The target is ribonuclease VapC from Actinomycetes.

Target sequence: MPTSGEPDDGDARLLLDTSAAIALVQPSHTKHEAVFRRVRGVRLGLAGHAAVETYSVLTRLPGAQRVSGPEAARIIRTNFPLTYALAAATAADAPDLLARRGIAGGAAYDGLVALAAAEAGLTLLTCDRRAVGTYAQFGVDLEIV

Starting binder sequence: MTEEEKREQEERQEALSELGAYDALLEALAAWQAGDDEKYEREMKRYTEIMERVEAEFRARRR

Co-folded model of the target and the binder:
């Protein structure tokens, strides 16, 4: 029986939400060390909506931390090659999927992140404990930093 | 944000890019992922020095 457990750690993969992505690419972030140690040697992607949200956050940071649009795009492309885009059919159904779970307002965007991670079948790394309740509603495997 | 604040921010971003801050950050993260601890430390030091230099310059402009 072929099994997991093969010594092939170079294929380990994670998706990140915006909170973890920012922590990783901002060395001054209070959770930077925890995130960057967790992701060592792991292939990374952003979970759906988190890609654009990470861009938005990087370009709005205060002072010296603010990143230009071109550099933010380059940081995202370089660090997150496995970024997962939600399938078109799932994106079209997302309002119904969110409504069925009672997810509304700003939490809808956390719901889009969760849908992408669930569809990809990958663990989602997050630093945002406020989003965990929403993520859990989609059966996403979570790692919380 | 005022027009002066916008101009200052653009100048800061340009300086960081020209001095290679983002290049150093990306090299450091790539070295970390490859397990190359010496390169990681070297590039993070370069990143940190550029960030500190640019911030000191812009702080000094405010007197």
């Amino acid at each position: 029986m072929p099994t997991s457990g093969e010594p092939d750690d170079g294929d380990a993969r994670l998706l990140l939400d915006t909170s973890a992505a920012i922590a990783l690419v901002q060395p001054s972030h209070t959770k930077h060390e925890a995130v960057f140690r967790r992701v060592r040697g792991v292939r990374l992607g952003l979970a759906g909506h988190a890609a654009v949200e990470t861009y938005s956050v990087l370009t709005r940071l205060p002072g010296a931390q603010r990143v230009s649009g071109p550099e933010a795009a380059r940081i995202i492309r370089t660090n997150f090659p496995l970024t997962y885009a939600l399938a078109a059919a799932t994106a079209a159904d997302a309002p119904d999927l969110l409504a069925r779970r009672g997810i509304a307002g700003g939490a809808a965007y956390d719901g889009l992140v969760a849908l992408a991670a669930a569809e990809a079948g990958l663990t989602l790394l997050t630093c945002d404990r406020r989003a965990v309740g929403t993520y859990a509603q989609f059966g996403v495997d979570l790692e919380i930093v | 944000m005022t027009e002066e604040e916008k101009r200052e921010q653009e100048e800061r971003q340009e300086a960081l890019s020209e001095l290679g801050a983002y290049d150093a950050l990306l090299e450091a993260l790539a070295a970390w992922q490859a397990g190359d601890d010496e390169k990681y430390e070297r590039e993070m030091k370069r990143y940190t020095e550029i960030m500190e230099r640019v911030e000191a310059e812009f702080r000094a402009r405010r007197r």

The structures and effects described here are predictions from a structural model, plausible but never measured.

The first mutant, Leu25→Trp, is expected to reduce affinity sharply. The binder's Leu25, in helix 2, rests against the target's Pro27, but with tryptophan there the model cannot place the binder reliably. The large indole ring may be hard to accommodate in this version of the interface. The starting design remains the incumbent.

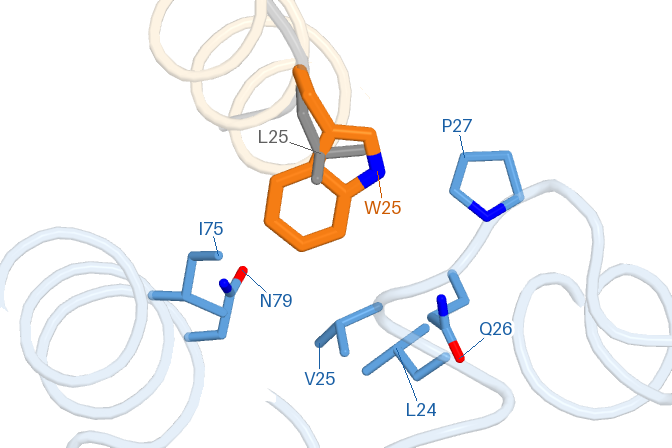
Leu25→Trp near target Leu24, Val25 and Pro27, with the old side chain gray, the new one orange and target residues blue. In every panel, a dashed line is a polar contact in that particular model; only those that persist from model to model count as bonds in the text.

Glu55→Leu is also expected to hurt badly. Glu55, in the binder's helix 3, lies against Ala64 in a target loop, and the mutant has no dependable binding position. Leucine might seem a natural partner for alanine, so this contact does not explain the result.

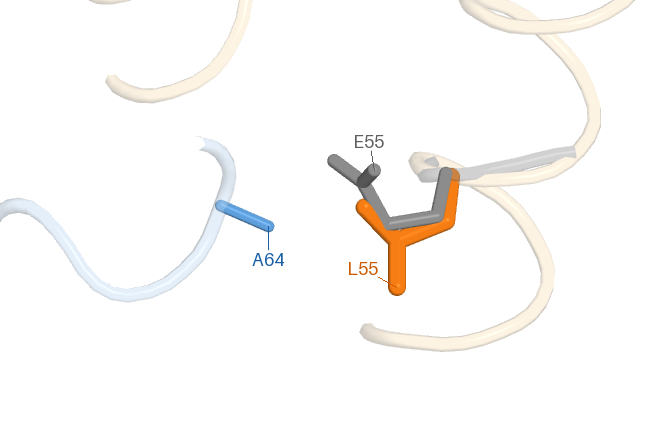
Glu55→Leu beside target Ala64, with the mutant laid onto the earlier design's pose.

Met1→Ala/Tyr22→Trp/Leu25→Phe is predicted to bind more weakly. Alanine gives up Met1's glancing contact with target Arg66. In helix 2, Trp22 keeps the tyrosine's partners, Val67 and Glu71, and adds Ile75, while Phe25 reaches Val25 as well as Pro27. The binder's Leu29 trades target Val25 for Asn79. Larger rings touch more without improving the design, and no single edit can be blamed.

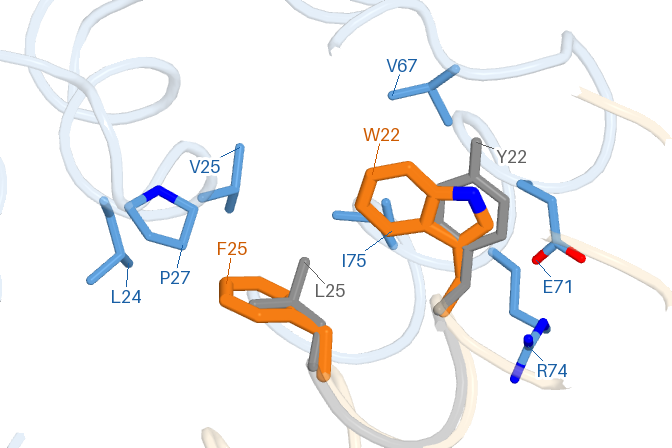
Tyr22→Trp/Leu25→Phe among target Val25, Pro27, Val67, Glu71 and Ile75.

Leu19→Ala is expected to enhance affinity, and this mutant becomes the incumbent. Neither side chain at this helix 1 position has a lasting contact with the target. Nearby, however, the binder's Gln13 now meets Arg66, Ser17 settles against Glu71, and Tyr22 hydrogen-bonds to the backbone of Arg66. The benefit is probably indirect, with the smaller residue letting helices 1 and 2 seat differently.

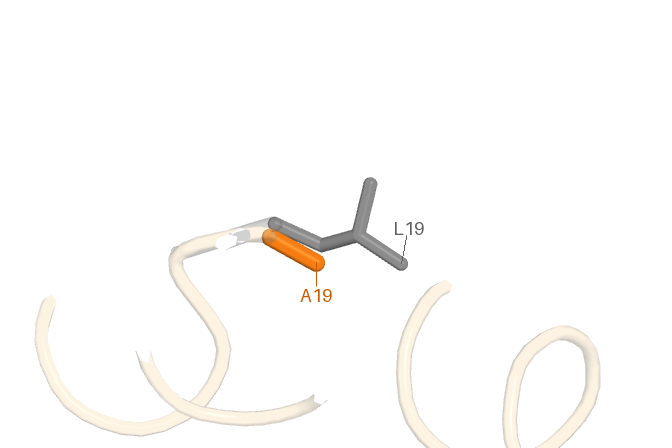
Leu19→Ala, with no target residue close enough to be drawn.

With Arg12→Glu, the binder is predicted to bind far more weakly. Both residues touch target Ala64, but other helix 1 contacts disappear: Gln9 loses its hydrogen bond to the Gly63 backbone, Gln13 leaves Ser68, and Ser17 no longer nestles against Glu71. Reversing a charge in this already acidic helix may disturb how it lies on the target.

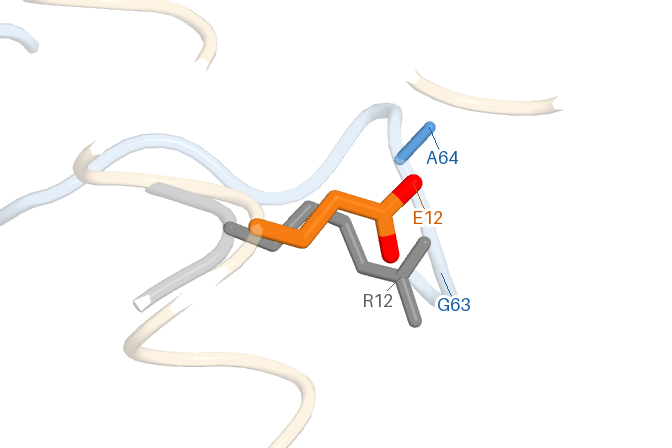
Arg12→Glu next to target Gly63 and Ala64.

Leu29→Phe is expected to help, and it joins Ala19 in the incumbent. In helix 2, the leucine touches target Val25 and Phe36. Phenylalanine gives up Val25 but keeps Phe36 and reaches Leu24, Val39, Leu44 and Asn79. These mostly nonpolar residues appear to form a hollow that a flat aromatic ring fills better than leucine does.

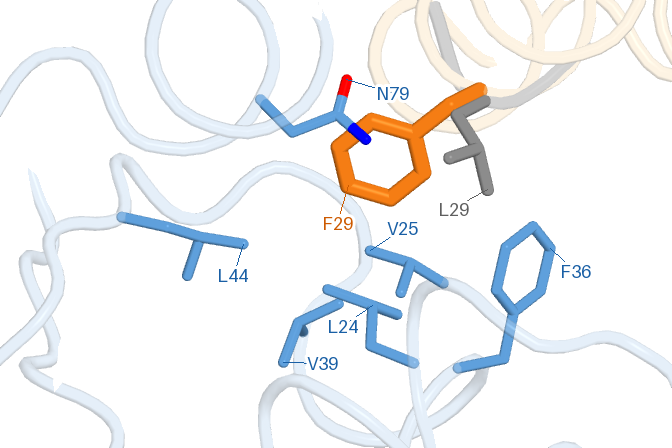
Leu29→Phe among target Leu24, Val25, Phe36, Val39, Leu44 and Asn79.

A large loss of affinity is expected from Gln33→Ile. The binder's Gln33, in helix 2, lies against target Arg40 and hydrogen-bonds to the backbone of Val39, Gly41 and Val42. With isoleucine, the model finds no convincing complex. Exposed backbone needs polar partners, and a hydrocarbon side chain cannot replace an amide that both donates and accepts hydrogen bonds.

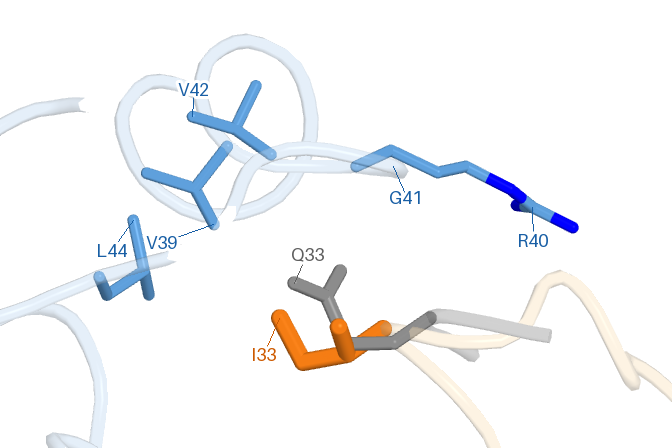
Gln33→Ile beside target Val39, Arg40, Gly41 and Val42.

Gly35→Gln is expected to leave affinity about the same, so the incumbent stands. Gly35, in the binder's loop between helices 2 and 3, hydrogen-bonds through its backbone to target Arg40. Glutamine leans against that arginine instead, apparently an even exchange.

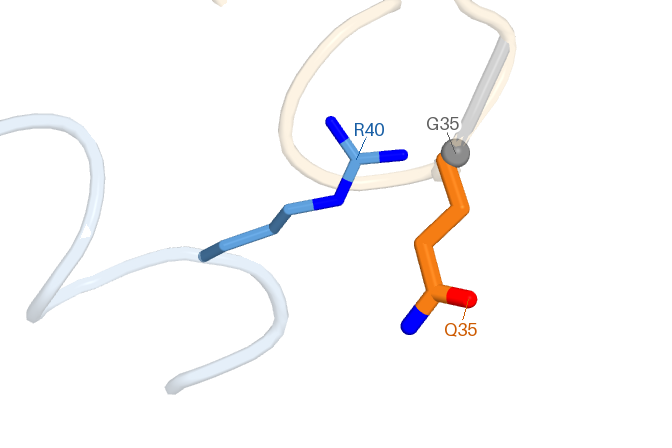
Gly35→Gln next to target Arg40.

Glu10→Arg/Gln13→Glu/Leu25→Trp is predicted to bind about as tightly as the incumbent. Position 10 stays clear of the target, and Glu13 touches Arg66 and Ser68 as the glutamine does. Trp25 now finds a place, extending beyond Pro27 to target Leu24, Val25, His32 and Phe36, while the binder's Phe29 loses Val39. The edits are not kept.

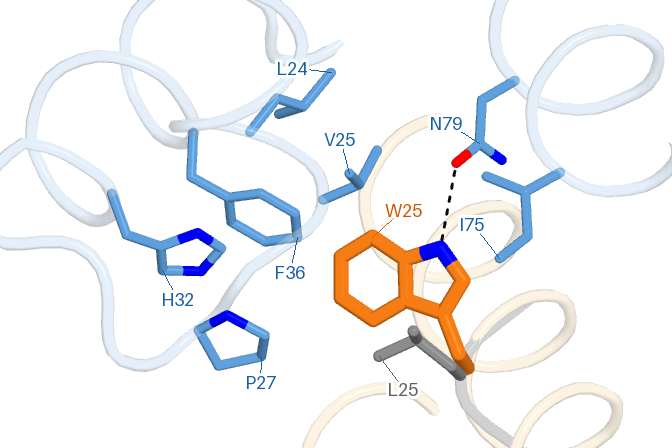
Leu25→Trp among target Leu24, Val25, Pro27, His32 and Phe36.

Gln13→Glu/Glu14→Arg/Leu25→Trp is likewise expected to make little difference. Neither residue at position 14 engages the target, Glu13 retains Arg66 and Ser68, and Trp25 covers the same broad patch. This time Phe29 loses both Val39 and Leu44, suggesting that the binder's two rings, a helical turn apart, compete for room.

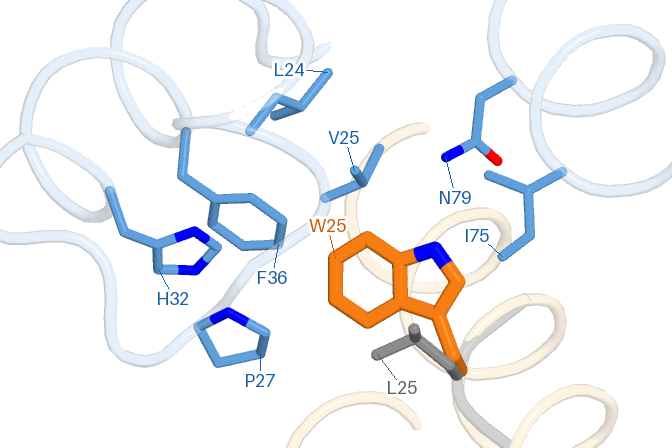
Leu25→Trp with target Pro27, His32, Phe36 and their neighbors.

Leu25→Trp alone is expected to neither help nor hurt appreciably. Tryptophan again spreads from Pro27 across Leu24, Val25, His32 and Phe36, and Phe29 again lets go of Val39 and Leu44, so gains and losses may cancel. This same edit is predicted to be very harmful in the starting design. The incumbent differs by Ala19 and Phe29, which shows how much an edit can depend on its background.

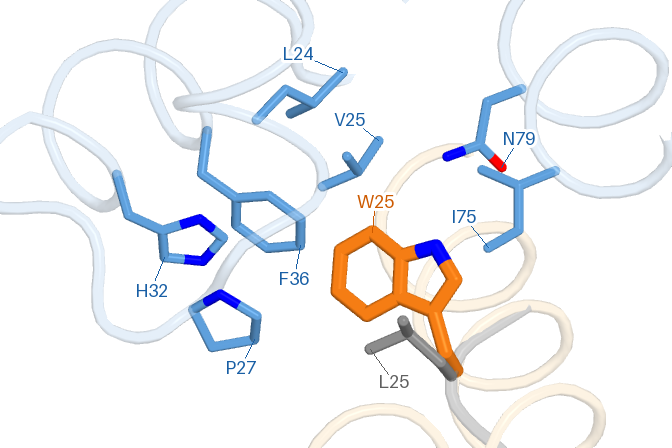
Leu25→Trp near target Leu24, Val25, Pro27, His32 and Phe36.

For Gln13→Glu/Leu25→Trp/Arg46→Lys, predicted affinity is essentially unchanged. The helix 3 edit keeps a positive charge at a position with no stable target contact. Glu13 still meets Arg66 and Ser68, and the wider reach of Trp25 again comes at the expense of Phe29's hold on Val39 and Leu44.

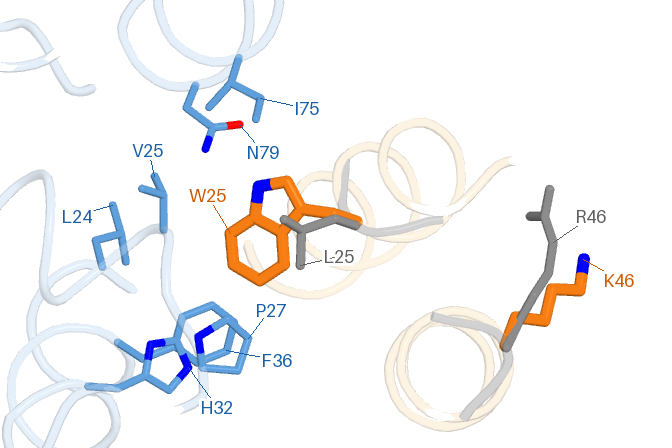
Leu25→Trp/Arg46→Lys, with target Leu24, Val25, Pro27, His32 and Phe36.

Gln13→Glu by itself is expected to have no real effect. Both side chains lie against Arg66 and Ser68 in the target loop. A negative charge beside arginine looks attractive, but no salt bridge appears in this mutant, and the incumbent keeps its glutamine.

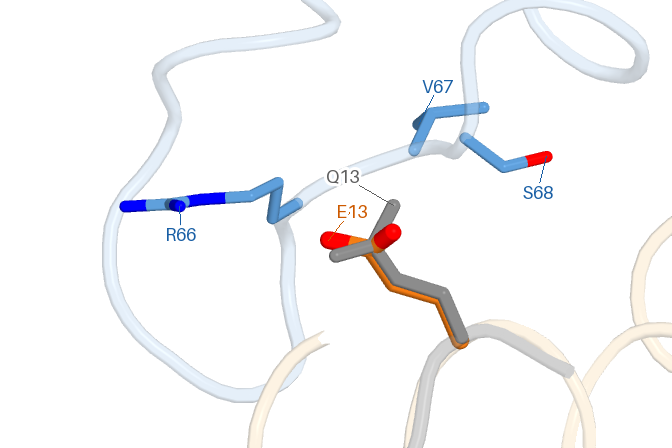
Gln13→Glu beside target Arg66, Val67 and Ser68.

Gln13→Glu/Ala21→Leu/Leu25→Trp is predicted to bind more tightly, and all three edits pass into the incumbent. Glu13 now forms a salt bridge with target Arg66. Trp25 covers its broad patch and adds a hydrogen bond to Asn79, while Phe29 keeps its partners. The binder's Leu16 also gains Ala64, and Tyr22 gains Ile75.

Position 21, in helix 2, has no persistent target contact as either alanine or leucine. Since the other two edits give no predicted benefit singly, Leu21 may adjust the binder's own packing so that they fit better. It is never tested alone, however, so the credit belongs to the combination.

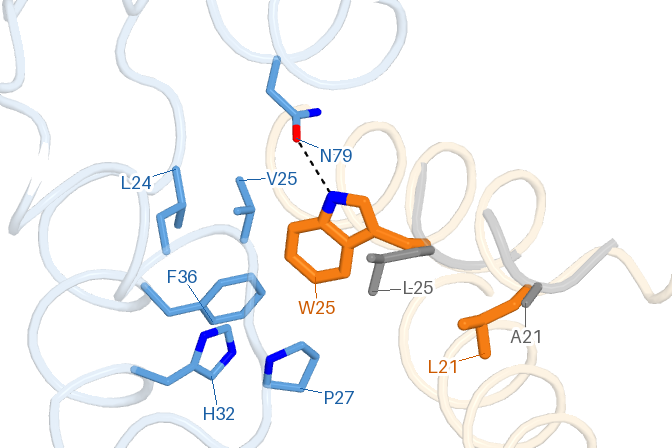
Ala21→Leu/Leu25→Trp, with target Leu24, Val25, Pro27, His32, Phe36 and Asn79.

Ser17→Asn is expected to reduce affinity. The serine, in helix 1, hydrogen-bonds to target Glu71. Asparagine still touches the glutamate but loses that bond, and a new one from the binder's Tyr22 to the Arg66 backbone does not compensate. The short hydroxyl probably has a geometry that the longer amide cannot match.

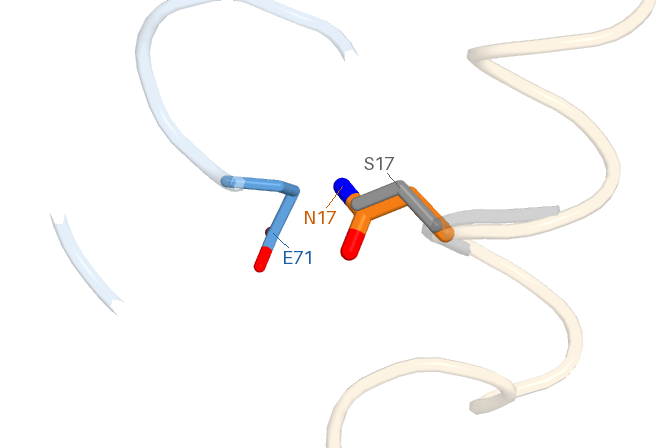
Ser17→Asn next to target Glu71.

Ser17→Tyr/Trp25→Thr/Leu26→Glu is expected to hurt severely. The edits replace the serine that bonds to Glu71, remove the indole spanning the Pro27 patch, and put a charge where Leu26 sits against target Arg74, Ile75 and Thr78. No trustworthy binding arrangement remains. Any of these changes could be costly, and their effects cannot be separated.

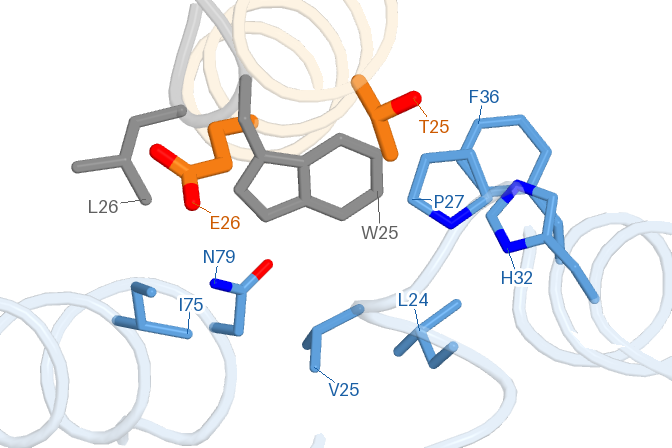
Trp25→Thr/Leu26→Glu near target Val25, Pro27, Phe36, Ile75 and Asn79.

The Tyr22→Leu mutant is predicted to bind much more weakly. Tyrosine bridges Val67 in the target loop and Glu71 and Ile75 in the adjoining helix. Leucine keeps the helical contacts and adds Arg74, but loses Val67. Meanwhile, the binder's Glu13 leaves Ser68, and Ser17 sits less closely against Glu71. The ring's reach may help hold helix 1 in place.

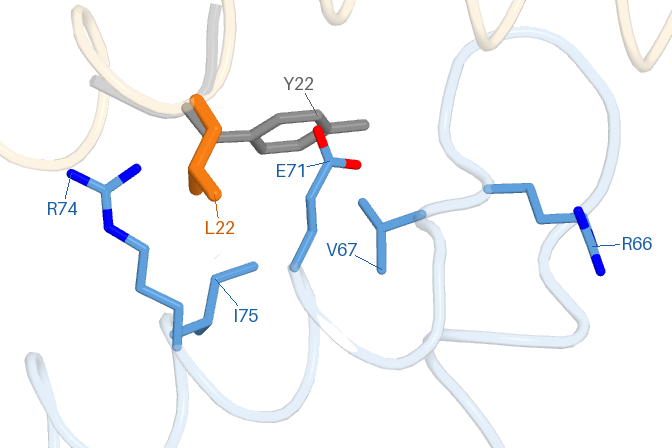
Tyr22→Leu among target Arg66, Val67, Glu71, Arg74 and Ile75.

Asp23→Thr is expected to reduce affinity greatly. The binder's Asp23, in helix 2, forms a salt bridge with target Arg74, and with threonine the binder's placement becomes uncertain. A short, neutral side chain cannot supply that charge pairing, which probably anchors this end of the helix.

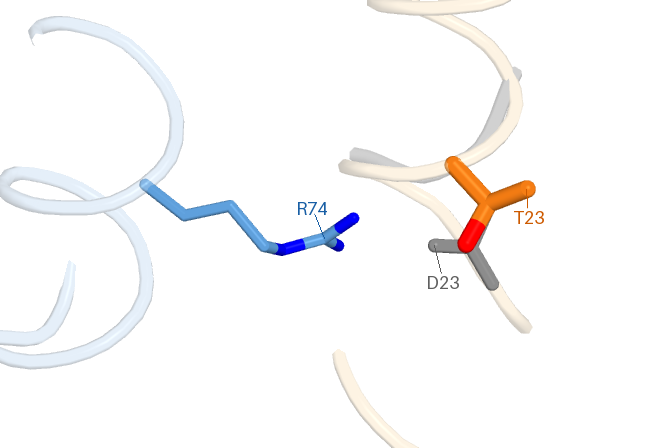
Asp23→Thr beside target Arg74, with the mutant laid onto the earlier design's pose.

The best design carries Gln13→Glu/Leu19→Ala/Ala21→Leu/Leu25→Trp/Leu29→Phe. It is predicted to bind far more tightly than the starting design, and its interface is modelled with confidence.

Final binder sequence: MTEEEKREQEEREEALSEAGLYDAWLEAFAAWQAGDDEKYEREMKRYTEIMERVEAEFRARRR

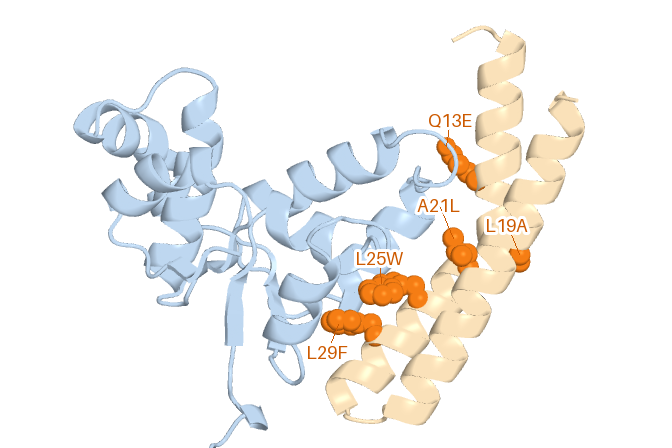
The whole final complex, with the target pale blue, the binder pale orange and the side chains that differ from the start as orange spheres.

Against this target, the predictions favor a binder whose helix 2 combines nonpolar bulk with well-placed polar groups. Position 29 suits phenylalanine, which fills the hollow by target Leu24, Phe36, Val39 and Leu44. Position 22 does best with tyrosine across Val67, Glu71 and Ile75. Tryptophan at 25 covers the Pro27 patch, but is favored only in company with Glu13 and Leu21, on a binder already carrying Ala19 and Phe29.

The preferred polar anchors are the binder's Gln33 amide for the backbone of target Val39, Gly41 and Val42, the Asp23 carboxylate for Arg74, and the small Ser17 hydroxyl for Glu71. Arg12 and Glu55 are worth keeping beside target Ala64, though their direct contacts do not reveal why. The binder's Leu26, Trp32, Asp37, Tyr40, Met44 and Tyr47 also line the interface, but none is tested individually.

The predictions argue against making positions 33 or 55 hydrophobic, removing the charge at 23, reversing it at 12, enlarging Ser17 or shrinking Tyr22. They also favor attention to residues that do not touch the target, such as the small alanine at 19, and caution against assuming that more contact means a better design.